A minibinder for bacterial 3-hydroxybutyrate dehydrogenase

A methionine sits among the nonpolar side chains of a helix in bacterial 3-hydroxybutyrate dehydrogenase, the target of this 73-residue minibinder. All structures and binding effects described here come from computation, not measurement.

Target sequence: MVSDKVVLITGAASGIGYEIGVDFLREGAKVAFIDINENRLNKALEVINDYDCIGLQCDVSKEDELKIAIDKTIEQYGKIDVLINNAGLQHVASVEDFPADKFEEMIQVMLVAPFVASKYVLPTMKKEGWGRIINISSIWESCL

Starting binder: MKKTTILLTISARVRFNDDDPDDYVDFTQELKINLVEDDDGKQFLVFEPGEMKLTVYKGGKKVPVEVENIVVR

In silico complex, binder last:
Amino acid sequence: MVSDKVVLITGAASGIGYEIGVDFLREGAKVAFIDINENRLNKALEVINDYDCIGLQCDVSKEDELKIAIDKTIEQYGKIDVLINNAGLQHVASVEDFPADKFEEMIQVMLVAPFVASKYVLPTMKKEGWGRIINISSIWESCL
Amino acid sequence: MKKTTILLTISARVRFNDDDPDDYVDFTQELKINLVEDDDGKQFLVFEPGEMKLTVYKGGKKVPVEVENIVVR
């Protein structure tokens, strides 16, 4: 028997994260769309309400929120086969004007969150004996 | 144009279960912090994801969990 794949995508209410999620749905997968912006997430999911998906508001820089979103996805679908770390954060400032708290936030979103998401999905991937972790980055061109 | 890169790396071996020392993950995550100078000489800090690498073991044997790091233009 072929099992449907379960995909969790961060930063998924718009842009490439949303596009990837819709592509997975069209291929018969089940998708959890994760985003910090609840209103944008709700609007994005209205268009695809016929597909088997859920939307979960989550700030990926908060370990407890990320754990809750992952746990809810596993409750709904029994596993997570594909983790897509796409949530990102952009901040442009001169060196002397770059706030220390923004620097910390960039570290939390871009370094720590992919690790935290991975650590919470890896137990189900180990149990299933299969998994994919996909990390999305983009070239920051506004500084050039 | 100039770019200077600082590479931050975390690495860990993390166990799944205290009762099974043969179930673990070897994990490495990178982050790039770039100092970029534009054509006008203005300098910016630009954060860029680096590579993630991990290997999952169950009973001392590799589990086929694969990592892909994708750059989008």

That methionine is M110. Residues numbered above 73 belong to the target, as does I16; all others are the binder's. Each design is made from the best so far, called the reference, which is initially the starting binder.

The first design combines M1V, F16E and M52S. M1 touches the target's L144, F16 rests on L122, P123 and K126, and M52 meets P114 and N135. There is reason to expect that these mutations make binding much weaker. No reliable complex emerges, perhaps because polar groups replace two large nonpolar side chains.

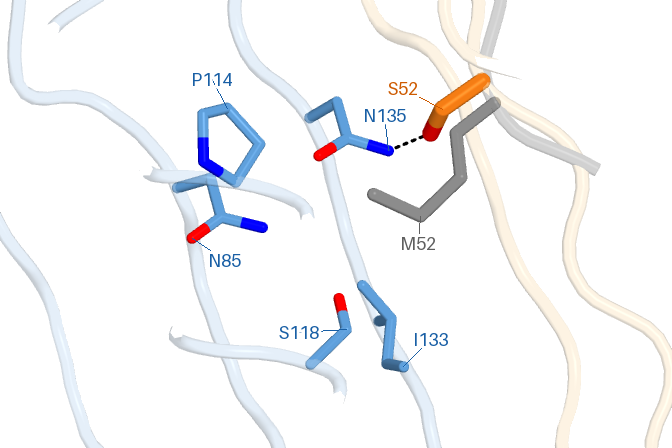
M52S, with the old side chain gray, the new one orange, and target residues including P114 and N135 blue. The close-ups each come from a single predicted structure, whose polar contacts are dashed; the text counts only contacts that most of the models share.

Next come V25T, F27M, E48A and P64D. V25 touches L122, F27 touches F115, E48 grazes M110, and P64 lies against G129 while bonding to the G131 backbone. Predicted affinity turns out higher, and this design becomes the reference. D64 keeps that bond, meets W130, and adds a salt bridge and a backbone hydrogen bond to R132, while M27 spans F115 and L122. The charge pairing plausibly helps, although no mutation is tested alone.

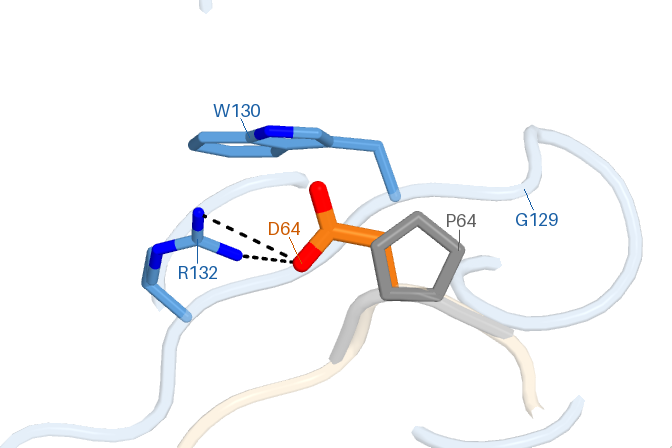
P64D beside target residues G129, W130 and R132.

L35A, F44P and L45F act near the target's V95, which L35 skims. F44 contacts A93, S94 and L144, and L45 bonds to the A93 backbone while touching V95, F98 and F103. This design is probably far looser than the reference, as modelled. F45 retains the side-chain contacts but loses the backbone bond, suggesting that the adjacent proline distorts the strand.

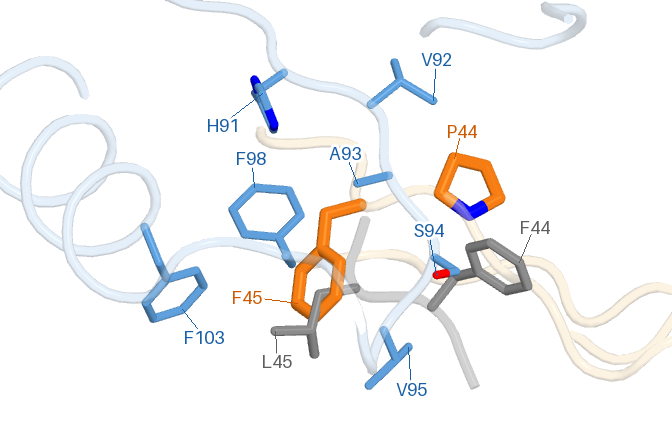
L45F and F44P with target residues including A93, V95 and F103.

Another design carries F16W, M27W, V63S and V71L. F16 and M27 share L122, V63 meets K126 and G129, and V71 touches I139. Computed binding comes out about equal to that of the reference, which is retained. The tryptophans and L71 reach more of the target, but I10, T25, M52 and position 63 give up contacts, so gains and losses may cancel.

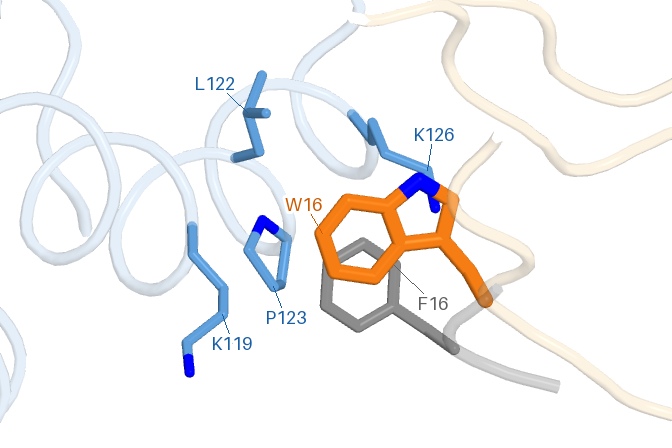
F16W with target residues K119, L122, P123 and K126.

L31E, F47M, D64T and V67L follow. L31 lies on I107, M110 and L111, and F47 nestles among F98, F103, M106, I107 and M110. D64 pairs with R132, while V67 only brushes I133 and N135. When these mutations enter the reference, predicted binding is greatly weakened. The binder cannot be placed with confidence; burying a carboxylate at position 31 is a likely cost.

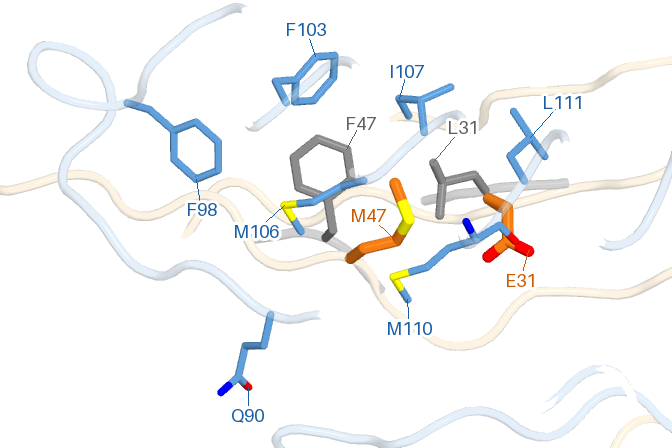
F47M and L31E with target residues including F103, I107 and M110.

L8D, F47W and V65M alter the contact of L8 with L111, F47 with its nonpolar cluster, and V65 with M125 and G131. In this binder, they are predicted to impair binding. D8 leaves L111 and W47 loses F98 and F103, although M65 adds L122. The larger ring may fit the cluster poorly, and aspartate is an unlikely partner for leucine.

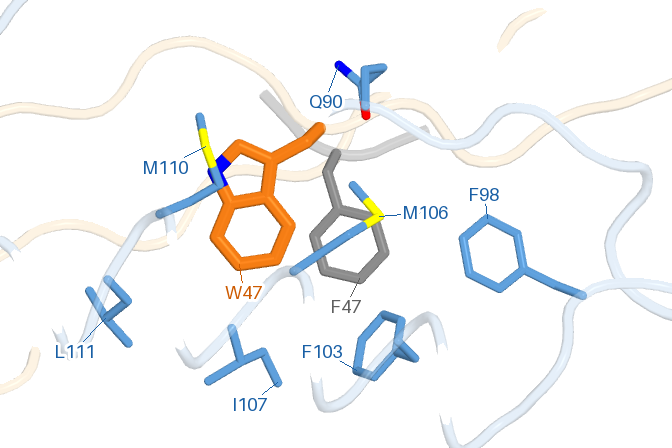
F47W with target residues including F98, F103 and M110.

The next design has Q43K, M52T, V65M and E66I. Q43 bonds to the V95 backbone, M52 touches P114, S118 and N135, V65 meets M125, and E66 pairs with the backbone of G131 and I133. Much weaker binding is expected. Both I66 and D64 lose their backbone bonds, and T52 withdraws from P114 and S118. Fraying of the strand pairing probably contributes.

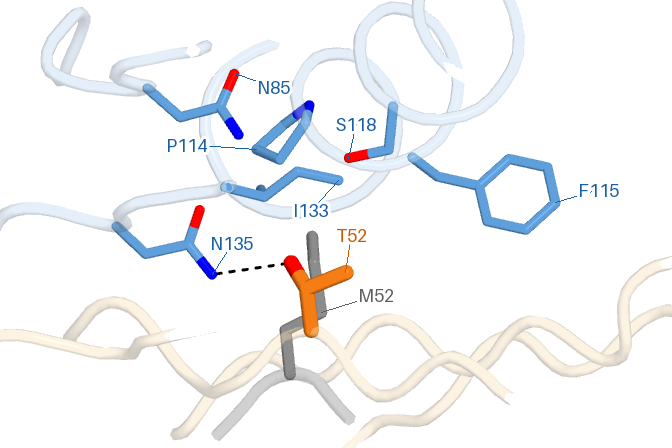
M52T with target residues including P114, S118, I133 and N135.

L8A, L31K, K42H and D64Q replace two leucines touching L111, a lysine against S94, and the aspartate paired with R132. Computed affinity turns out far lower. No dependable arrangement is found, but lysine, like glutamate, presumably suits the nonpolar surroundings of position 31 badly, and glutamine cannot form a salt bridge.

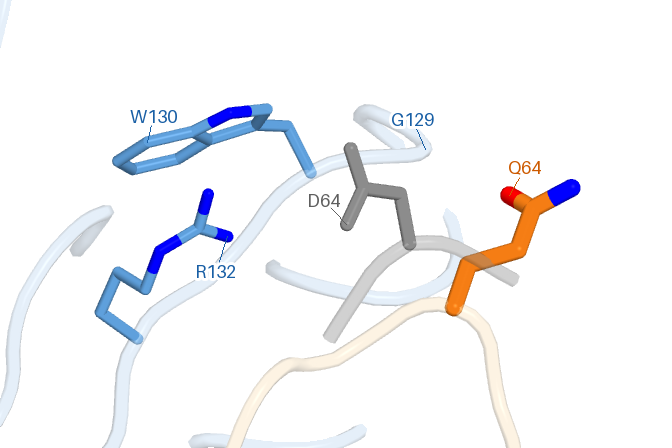
D64Q beside target residues G129, W130 and R132.

D23E, I70V, V71Y and V72M come together. D23 forms a salt bridge with K126, while I70, V71 and V72 touch the target's I134, I139 and I16, respectively. The prediction flags this design as probably looser than the reference. The salt bridge and backbone bonds survive, but V70 trades I134 for I136 and M72 loses I16. Side-chain fit appears to matter even where the strands stay paired.

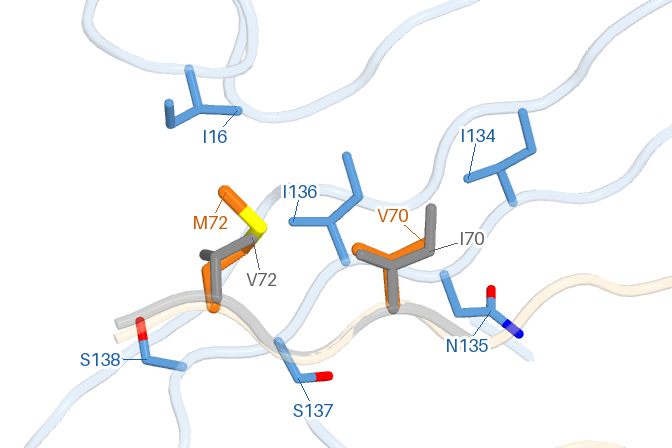
V72M and I70V with target residues including I16, I134 and I136.

L8F, K42M, F44V and F47Y change residues that contact L111, S94, A93 and the M110 cluster, respectively. Modelled binding comes out much weaker than for the reference. Without a trustworthy complex the cause is uncertain, though a tyrosine hydroxyl could be costly to bury at position 47.

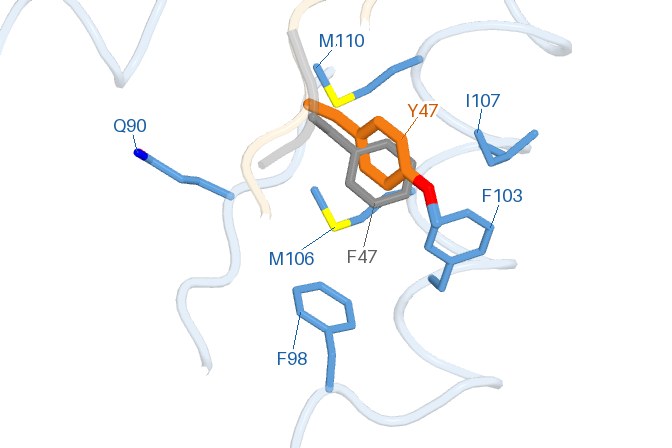
F47Y with target residues including F98, M106 and M110.

M1Y, M52F and E66V affect the contacts of M1 with L144, M52 with P114, S118 and N135, and E66 with the strand around R132. When they are introduced, predicted binding is weakened. V66 preserves the backbone pairing, Y1 scarcely reaches L144, and F52 exchanges N135 for F115. Because I10 and Q29 lose F115, the rigid ring may be displacing its neighbours.

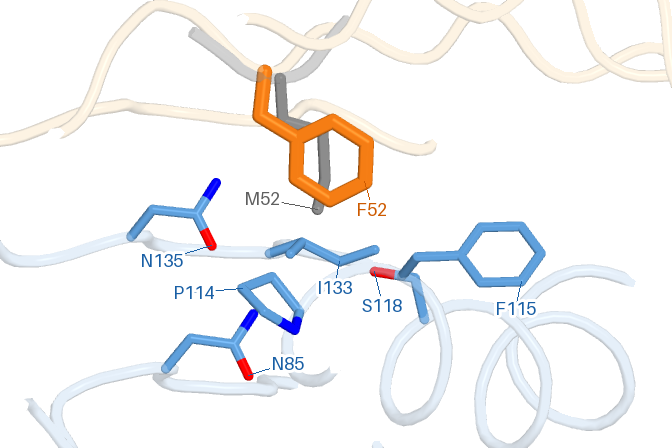
M52F with target residues including P114, F115 and S118.

In the design with V56S, E66K and V72I, the old valines touch the target's K126 and I16, respectively, and E66 lies along R132. Together these mutations improve predicted binding, and the design becomes the reference. S56 hydrogen-bonds to K126, as now do T25 and the Y24 backbone, while I72 reaches I136 as well as I16. K66 keeps the backbone pairing but puts a positive charge near R132, which the other gains may outweigh.

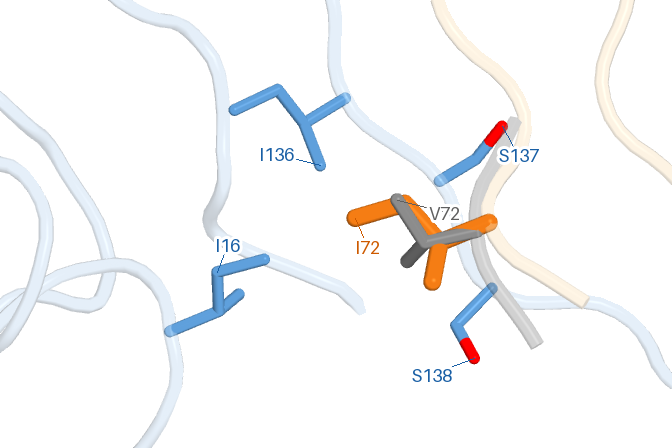
V72I with target residues I16, I136, S137 and S138.

N17V, D23S, D64P and I72S follow. N17 has no lasting target contact, D23 and D64 pair with K126 and R132, and I72 lies against I16 and I136. There is reason to expect much weaker binding. Both salt bridges vanish, and S72 keeps its backbone bonds but loses the nonpolar contacts. Any of these losses could contribute.

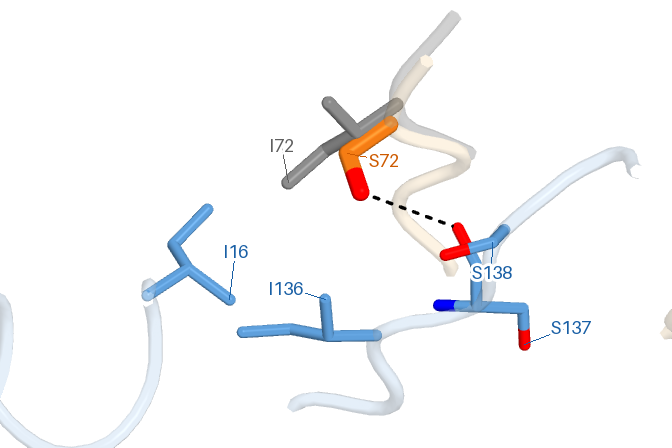
I72S with target residues I16, I136, S137 and S138.

M27L, E30D and F47R replace the methionine spanning F115 and L122, a glutamate grazing L111, and the ring in the M110 cluster. Predicted affinity turns out far lower. R47 retains only M110, and L27 loses L122. A charged group probably cannot stand in for the phenyl ring on this greasy surface.

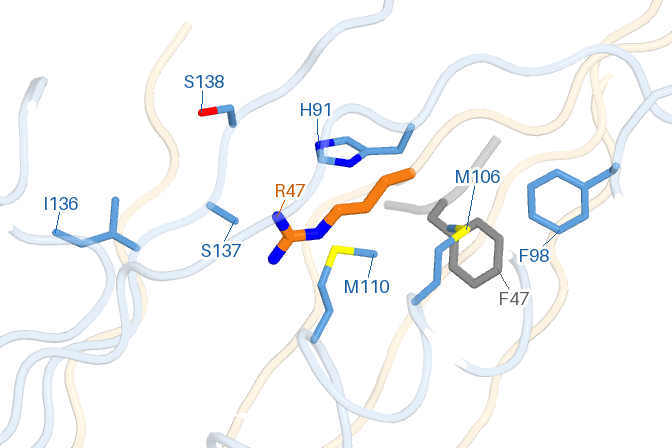
F47R with target residues including F98, M106 and M110.

Another design combines F44T, M52F and N69S. F44 touches A93 and S94, M52 spans P114, S118 and N135, and N69 hydrogen-bonds to N135. As modelled, it is probably much looser than the reference. F52 keeps the methionine's partners here, but T44 loses S94 and S69 loses the hydrogen bond, so the shortened side chains may share the blame.

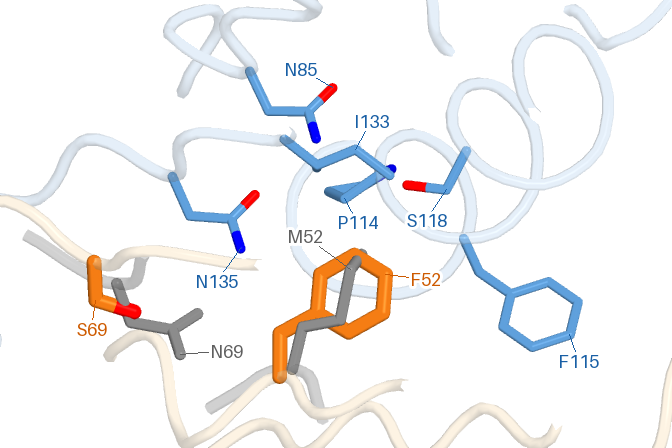
M52F and N69S with target residues including P114, S118 and N135.

I10K, V67T and E68L involve two binder strands. I10 rests on L111, V112 and F115, V67 skims I133 and N135, and E68 bonds to the backbone of that same pair. Computed binding comes out weaker than for the reference. L68 adds I134, but K10 loses V112 and nearby A12 loses F115, suggesting that a charge unsettles this nonpolar patch.

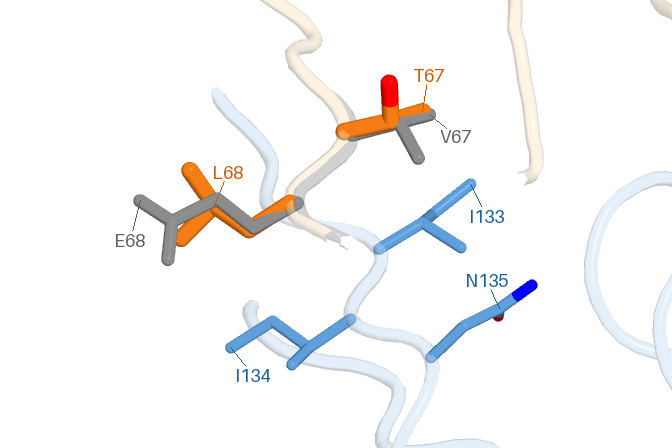
E68L and V67T with target residues I133, I134 and N135.

The best design carries V25T, F27M, E48A, P64D, V56S, E66K and V72I. Its complex is confidently modelled, and it is predicted to bind far better than the starting binder.

Final sequence: MKKTTILLTISARVRFNDDDPDDYTDMTQELKINLVEDDDGKQFLVFAPGEMKLTSYKGGKKVDVKVENIVIR

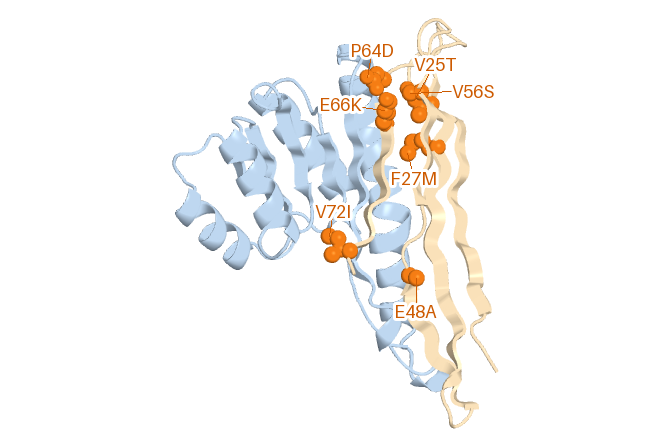
The whole final complex, with the target pale blue, the binder pale orange, and side chains that differ from the start as orange spheres.

The predictions favor a binder that covers the target's helices with well-fitted nonpolar side chains: F47 and L31 around M110, L45 against F98 and F103, I10 on L111 and F115, and a flexible M52 between P114 and N135. They also favor backbone pairing, both around F44 with the target's A93 and V95, and from positions 64 to 72 along the target's G131 to I139. That strand is best finished with a branched nonpolar residue such as I72. Polar groups belong where they have partners, with D64 at R132, N69 at N135, and D23, T25 and S56 around K126.

The predictions disfavor charges at positions 8, 10, 31 and 47, proline at 44, and replacement of F47, M52 or D64, while extra bulk offers no assured gain. Since every design changes several residues at once, these preferences remain inferences from combinations.